# A minibinder against an Mrp-family ATPase from Vibrionaceae

Target, an Mrp-family chromosome partitioning ATPase or one domain of it: MNIPPLNLEVERIYFQVIRNDYKTLAFASTESREGVTSLATAIAQRSLLAGKSTLVVDLNLYHPSLESQGMTTVQSERGLLPNPELVGVAGEHAYFTGIIAPSKRETIMELRRPGSLEAYLEEWHKDYDLVIFDTSPMSRLNANNIPPERVAAAADGTIFVVMAGQTTTAMAAESVKKLNDAGAHILGSVINDKNNPSLKVEILREIGRLKKRLPKLAGKLRKMVLSSHLLSLEI

Starting binder, 76 residues: MSKVDAFVARFEGDDGSEDYSLVLFIDDDIDSEDDLEEAREAALEAADEFISRYPEDADLARFLVEAVIESVRRRR

The predicted pose of the binder on its target:
Amino acid sequence: MNIPPLNLEVERIYFQVIRNDYKTLAFASTESREGVTSLATAIAQRSLLAGKSTLVVDLNLYHPSLESQGMTTVQSERGLLPNPELVGVAGEHAYFTGIIAPSKRETIMELRRPGSLEAYLEEWHKDYDLVIFDTSPMSRLNANNIPPERVAAAADGTIFVVMAGQTTTAMAAESVKKLNDAGAHILGSVINDKNNPSLKVEILREIGRLKKRLPKLAGKLRKMVLSSHLLSLEI
Amino acid sequence: MSKVDAFVARFEGDDGSEDYSLVLFIDDDIDSEDDLEEAREAALEAADEFISRYPEDADLARFLVEAVIESVRRRR
Repeated sequence: MNIPPLNLEVERIYFQVIRNDYKTLAFASTESREGVTSLATAIAQRSLLAGKSTLVVDLNLYHPSLESQGMTTVQSERGLLPNPELVGVAGEHAYFTGIIAPSKRETIMELRRPGSLEAYLEEWHKDYDLVIFDTSPMSRLNANNIPPERVAAAADGTIFVVMAGQTTTAMAAESVKKLNDAGAHILGSVINDKNNPSLKVEILREIGRLKKRLPKLAGKLRKMVLSSHLLSLEI
Repeated sequence: MSKVDAFVARFEGDDGSEDYSLVLFIDDDIDSEDDLEEAREAALEAADEFISRYPEDADLARFLVEAVIESVRRRR
């Protein structure tokens, strides 16, 4: 899911961030594919359009969300994280400054150390008005992950993103408990739904209109659409 | 002065998909339990709009309103 940075709802969320004078924001979710990365990048791009220097740090080690479009250079002398660089999304012309997800075990272990993220934030805020963390899903227990609740606790505020129909109330409650126990501040929550009409359903409707005039062609097209891996069914 | 910004949002994807979301934000500078209770009521009214559209998600929406309210209370 890609969210345009000029979307009115993105702007309303962004204004909540600046109204509360947050300098560091974390996006957290219970499961994968809750819309965290799309919303985080939309907020980052909206911040850049407002003239704010903005850094996105990908700490989603389960499904890394950022990929560098530039050359990887010398590691920072202050730590094991690479220097910030331009990050793009395939098939888009939008870019922002980001740090790609670390893959080296020693870097991951350093970031888990108490105080480490806060030290990086102190240095980053010399150059960036806003730092945004993208985090691993909270339900995924993995010794190689940076705990999302630790990342959230280092931030000024956390936006908890939930996909209704995928995340149950019990699962969300476990995640909220982890955030609270870690001392994270839940600034707000976004509940996404899964009831969008699928492109496949809409194409099948158009094929149905063709059936009156060209029933053999409509049947062949319907078979092709039903077998497609690029389309989804909804409900 | 509104202490809560809670609304039903429509996000359009680049592929033409649409997502309806409940967005809940509560201001950090709430300074009384009465103001917090007012914010909670306003957030629950916005959640009722979402719930009318997606009644199966009523428990989740109400839970998340309470979670955000409790986070504000913890900071006081």

The site centred on the target strand from Gly188 to Asn192, which paired with the binder's second strand. On one side lay a target helix bearing Glu9, Arg12, Ile13 and Gln16. On the other, the binder's second helix covered target Phe160, Val162 and Val176. All structures and binding effects were computed, and none was measured. Each variant was built on the current lead and replaced it only when predicted to be better.

## The paired strand and its flanks

With Ser2 to Asn and Ser17 to Tyr introduced into the starting binder, predicted affinity held steady. The backbone of Asn2 formed a hydrogen bond to target Arg19, and Tyr17 reached target Val201. The binder's Tyr54, however, lost its hydrogen bond to target Asp193, which may have offset these peripheral gains.

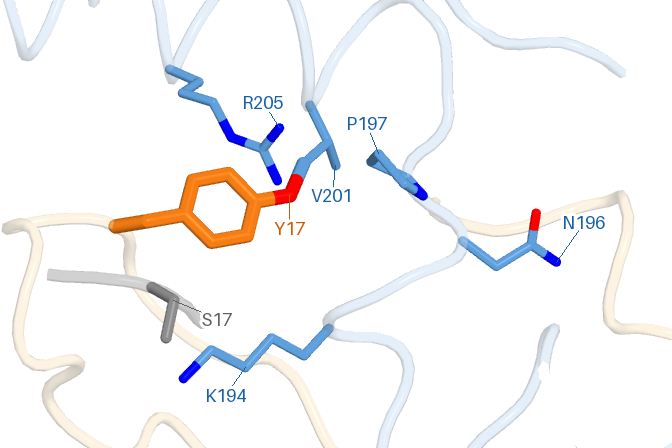
Ser17 to Tyr near target Pro197, Val201 and Arg205, with the old side chain gray, the new one orange and target residues blue. The close-ups each come from a single predicted structure, whose polar contacts are dashed; a bond that most other predictions lack is treated as absent in the text.

When Ser21 to Asn and Val23 to Tyr were introduced into the second strand, predicted binding improved. Asn21 kept serine's hydrogen bond to target Asn192, packed against that residue and bonded to the backbone of target Asp193. Tyr23 covered target Ile13 and Val190, as valine had, and extended to Glu9. Both larger side chains plausibly filled the site better, though their contributions were not separated. This variant became the current lead.

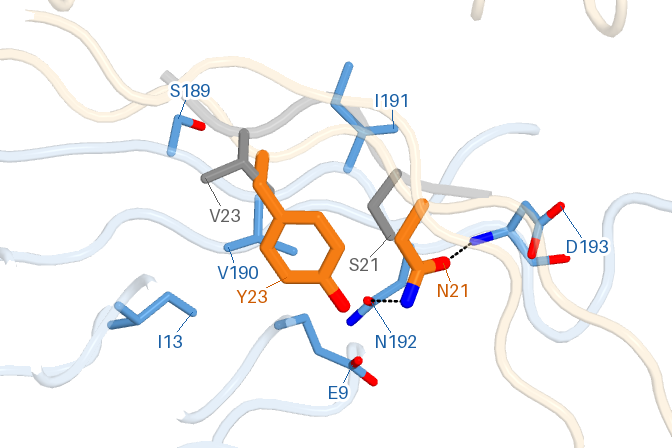
Val23 to Tyr and Ser21 to Asn with target Glu9, Ile13, Val190, Asn192 and Asp193.

Once the binder acquired Tyr23 to Leu and Ala61 to Ile, the modelled complex was less stable. Leu23 touched the same target residues as tyrosine, while Ile61, in the second helix, pressed on target Ile191, which alanine had only grazed. The binder shifted, and its Asn21 lost the hydrogen bond to target Asn192. Either the missing ring or crowding at position 61 could have been responsible.

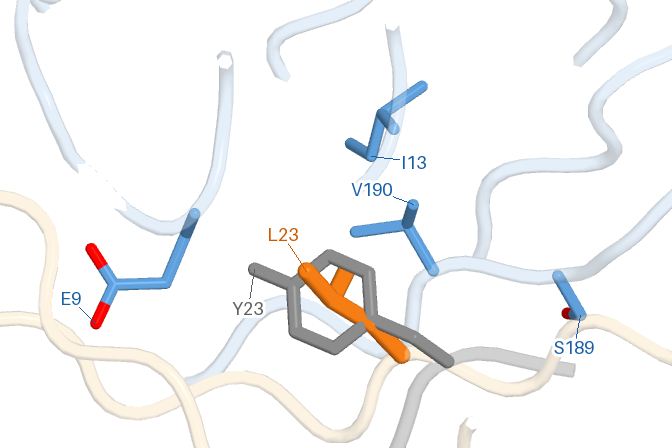
Tyr23 to Leu with target Glu9, Ile13 and Val190.

In predicted binding, Glu18 to Asp with Asp28 to Ser left the binder on par with the current lead. Position 18 gave up only a glancing contact with target Asp193. In the loop after the strand, Ser28 bonded to target Asn20 but lacked aspartate's hydrogen bonds to target Tyr22 and His185, suggesting that these added little.

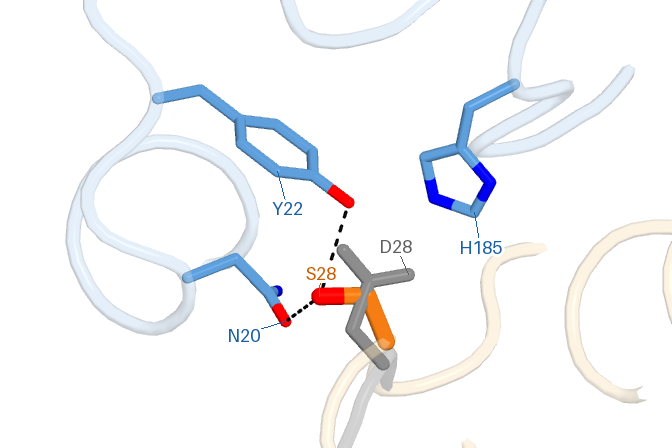
Asp28 to Ser with target Asn20, Tyr22 and His185.

## The hydrophobic face and its polar rim

With Asp57 to Leu and Ser71 to Ala introduced, computed affinity stayed level. Leu57, in the loop before the second helix, still touched target Ala164 but could not bond to the backbone of Gly165. Within that helix, Ala71 stayed against target Ile186 without serine's hydrogen bonds to it and to His185. Such bonds may earn little because water can substitute for them.

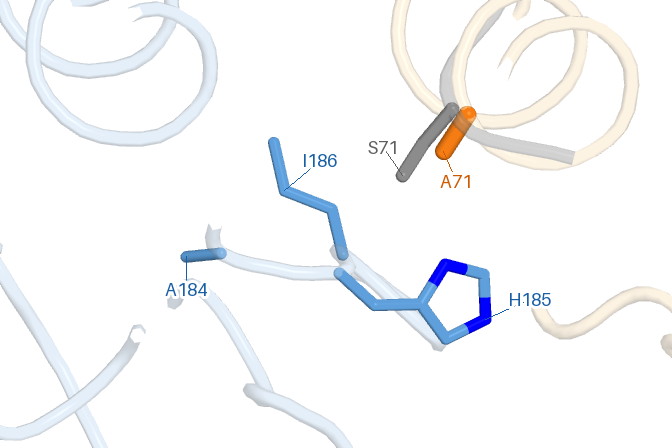
Ser71 to Ala with target Ala184, His185 and Ile186.

When Leu24 to Ala and Glu56 to Ile were introduced, predicted binding weakened. Ala24 preserved the backbone pairing with target Ser189, and Ile56 contacted target Ile191 from a previously unengaged loop position. The binder moved, breaking the bond between its Asn21 and target Asn192. Leucine may have supported the paired strand, or the new isoleucine may have pulled the binder out of place.

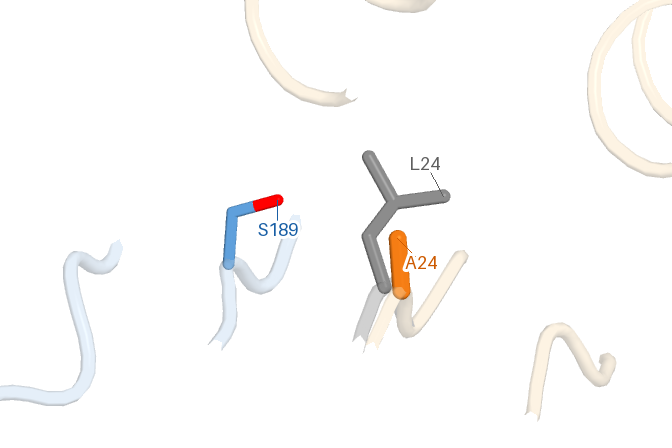
Leu24 to Ala with target Ser189.

After the binder acquired Glu56 to Arg and Arg75 to Lys, the complex was predicted to be as stable as before. Arg56 merely brushed target Glu202, so the charge reversal found no firm partner. At the end of the second helix, Lys75 retained arginine's packing on target His185 but not its apparently dispensable hydrogen bond to the backbone of target Asp156.

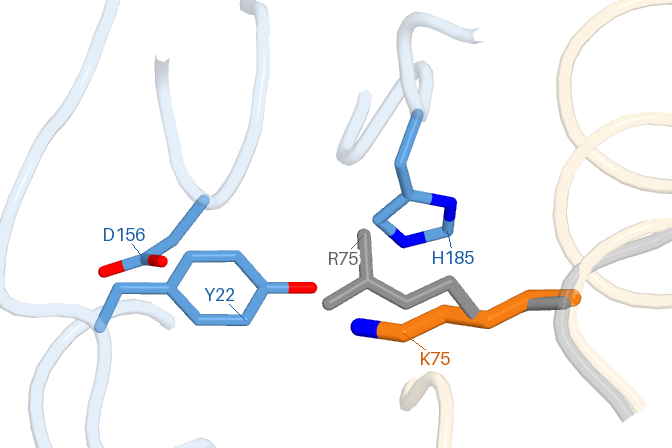
Arg75 to Lys with target Tyr22, Asp156 and His185.

In terms of modelled binding, Phe25 to Asn with Ser52 to Thr made the binder inferior to the current lead. From the paired strand, Phe25 had lain against target Ile13, Gln16, Ile159, Leu187, Gly188 and Val190, whereas Asn25 touched only Gln16. Position 52, in the first helix, was out of contact either way. The likelier cause was therefore a small polar side chain leaving a largely hydrophobic pocket unfilled.

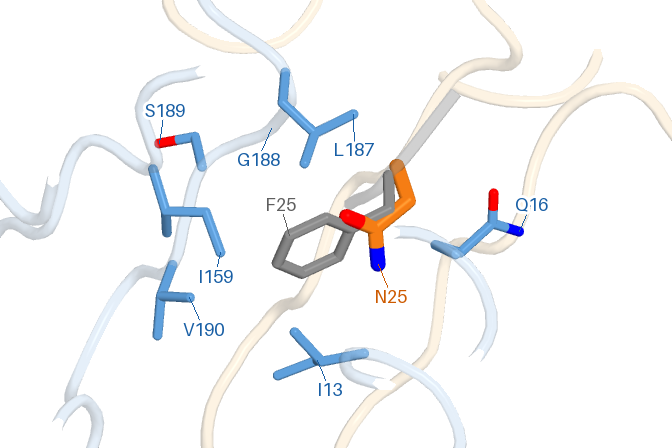
Phe25 to Asn with target Ile13, Gln16, Ile159, Leu187 and Val190.

With Asn21 to Lys and Asp28 to Gln introduced, expected affinity was about the same. Lys21 lay against target Asn192 without asparagine's hydrogen bonds. Gln28 left target Tyr22 and His185, stayed beside Asn20 and bonded to the backbone of Leu187. Packing may have sufficed at position 21, or the new contact at 28 may have compensated.

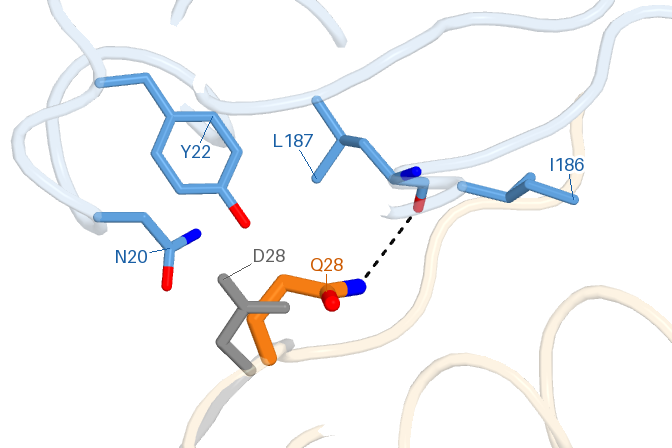
Asp28 to Gln with target Asn20, Tyr22 and Leu187, the old binder laid onto the new pose.

When Asp5 to Glu and Phe50 to Met were introduced, computed binding was weakened. Glu5, in the first strand, preserved the salt bridge with target Arg12 and also touched Gln16. Met50, in the first helix, lost the contact that phenylalanine had made with target Ile191, and the binder's Asn21 came away from target Asn192. Replacing a rigid ring with a flexible chain seemed the more probable cause, although it was not tested alone.

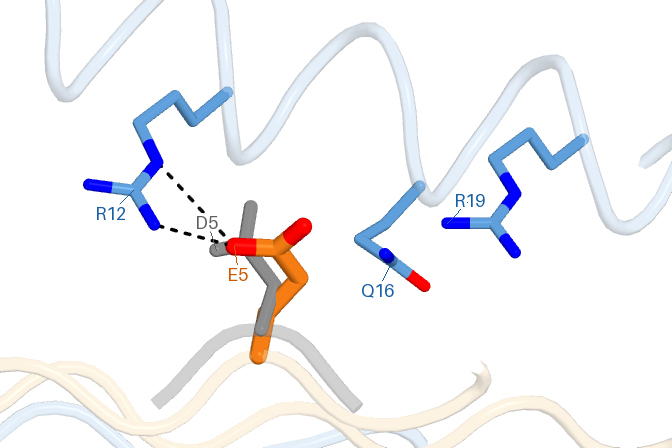
Asp5 to Glu with target Arg12, Gln16 and Arg19.

Once the binder acquired Phe11 to His and Leu60 to Tyr, the predicted complex was far less stable. In the first strand, His11 touched target Ile3, where phenylalanine had only skimmed Asn7 and Glu9. In the second helix, Leu60 had made a backbone hydrogen bond to target Thr169, whereas Tyr60 spread across target Val162, Ala164, Thr167 to Thr169 and Ala172. Meanwhile, the binder's Asn21 and Tyr54 lost their bonds to target Asp193, and its Asp57 approached that like charge. The bulky ring may have gained contacts at the expense of the surrounding fit.

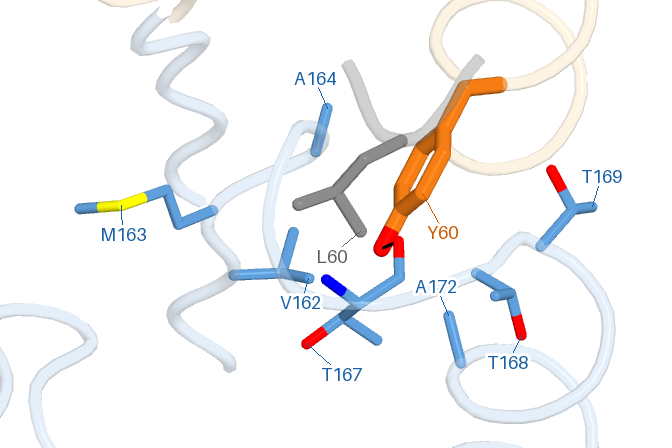
Leu60 to Tyr with target Val162, Ala164, Thr167, Thr169 and Ala172.

## The charged residues at either end of the strand

In predicted binding, Ser17 to Glu with Asp19 to Arg made the binder superior to the current lead. Position 17 had no lasting target contact before or after. The binder's Asp19, early in the second strand, had sat close to the like charge of target Asp193; arginine packed there without forming a salt bridge. Relief of repulsion was a plausible explanation, and both substitutions were carried forward.

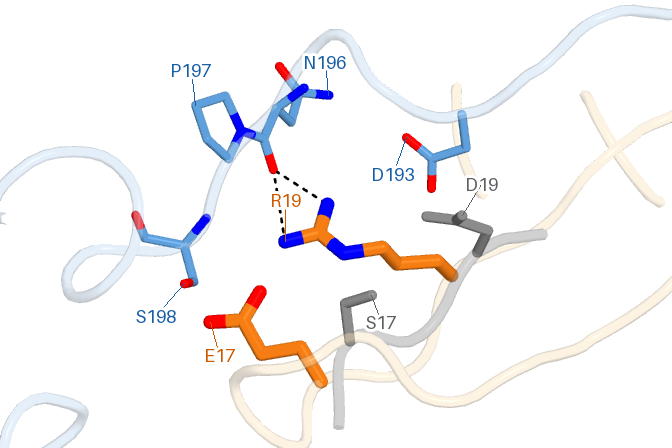
Asp19 to Arg and Ser17 to Glu with target Asp193, Asn196, Pro197 and Ser198, the old binder laid onto the new pose.

With the binder's Arg19 to Tyr and Val68 to Ile introduced, modelled affinity held steady. Tyr19 lay against target Asp193 and also Lys194, while Ile68, in the second helix, extended valine's contact with target Gly188 to Ser189. That an uncharged residue served as well at 19 suggested that losing the acid had mattered more than gaining a positive charge.

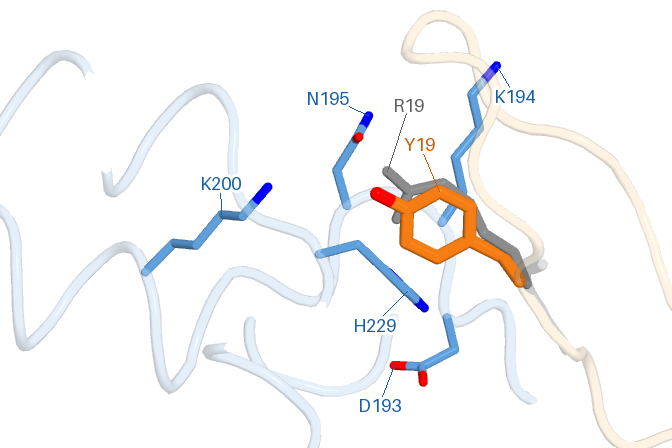
Binder Arg19 to Tyr with target Asp193, Lys194 and Asn195, the old binder laid onto the new pose.

When Met1 to Gly and Asp27 to Ser were introduced, predicted binding was improved. Position 1 remained clear of the target. Ser27, just past the strand, exchanged aspartate's salt bridge with target Arg19 for hydrogen bonds to target Arg19 and Asn20. The binder's Asp29 took over the salt bridge, and its Ile26 paired with the backbone of target Leu187. The small, neutral serine may have let the strand pairing extend, and this variant became the current lead.

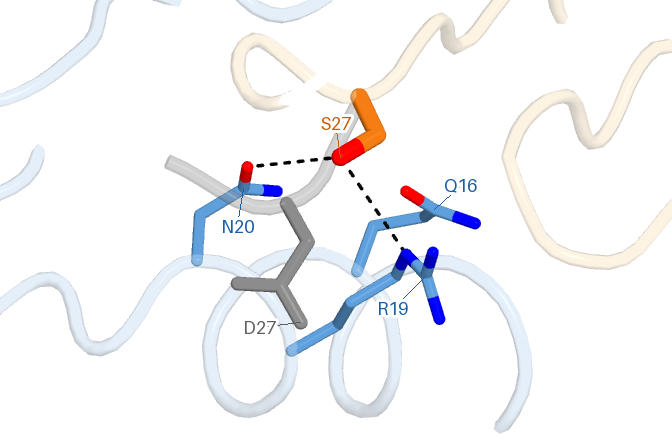
Asp27 to Ser with target Gln16, Arg19 and Asn20.

After the binder acquired Phe11 to His and Tyr54 to Met, the computed complex was as stable as before. Neither residue at position 11 held a target contact, and Met54, in the loop between the helices, replaced tyrosine's hydrogen bond to target Asp193 with packing. The tolerance of His11 here pointed towards Tyr60 in the earlier large loss, although the lead had since changed.

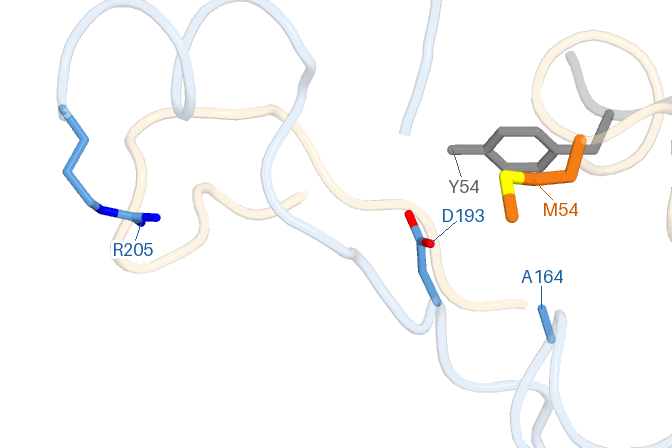
Tyr54 to Met with target Ala164, Asp193 and Arg205.

## What the target wants from a binder

The best design carried Met1 to Gly, Ser17 to Glu, Asp19 to Arg, Ser21 to Asn, Val23 to Tyr and Asp27 to Ser. It was predicted to bind far better than the starting binder, with a confidently modelled interface.

Final binder: GSKVDAFVARFEGDDGEERYNLYLFISDDIDSEDDLEEAREAALEAADEFISRYPEDADLARFLVEAVIESVRRRR

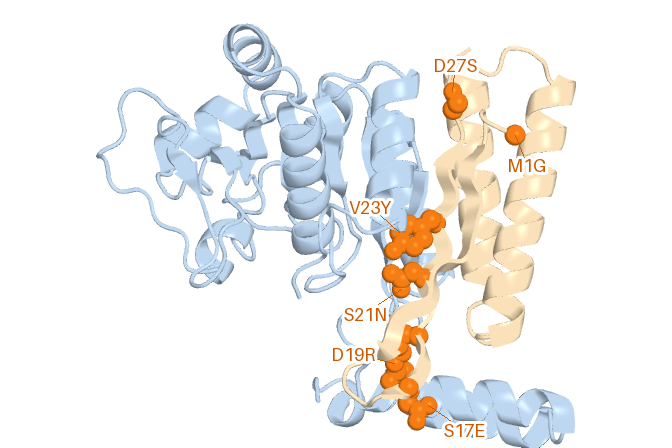
The whole final complex, with the target pale blue, the binder pale orange and the side chains that differ from the start as orange spheres.

The predictions favored a binder strand whose Leu22, Leu24 and Ile26 paired with the backbones of target Ile191, Ser189 and Leu187, and whose aromatic Tyr23 and Phe25 covered target Ile13 and Val190. They favored a non-acidic residue at binder position 19, asparagine or possibly lysine at 21, and a small polar residue at 27. Beside the strand, binder Phe50 and Leu60 suited the hydrophobic surface around target Ile191 and Val162. Binder Phe63 and Leu64 also packed on the target, but were never varied. Individual hydrogen bonds from binder positions 28, 54, 57, 71 and 75 appeared replaceable.

Because substitutions came in pairs, each preference remained an inference. On that footing, the predictions argued against an acid facing target Asp193, against shrinking binder positions 23 to 25 or removing the ring at 50, and against isoleucine at 56 or 61 and, most of all, tyrosine at 60.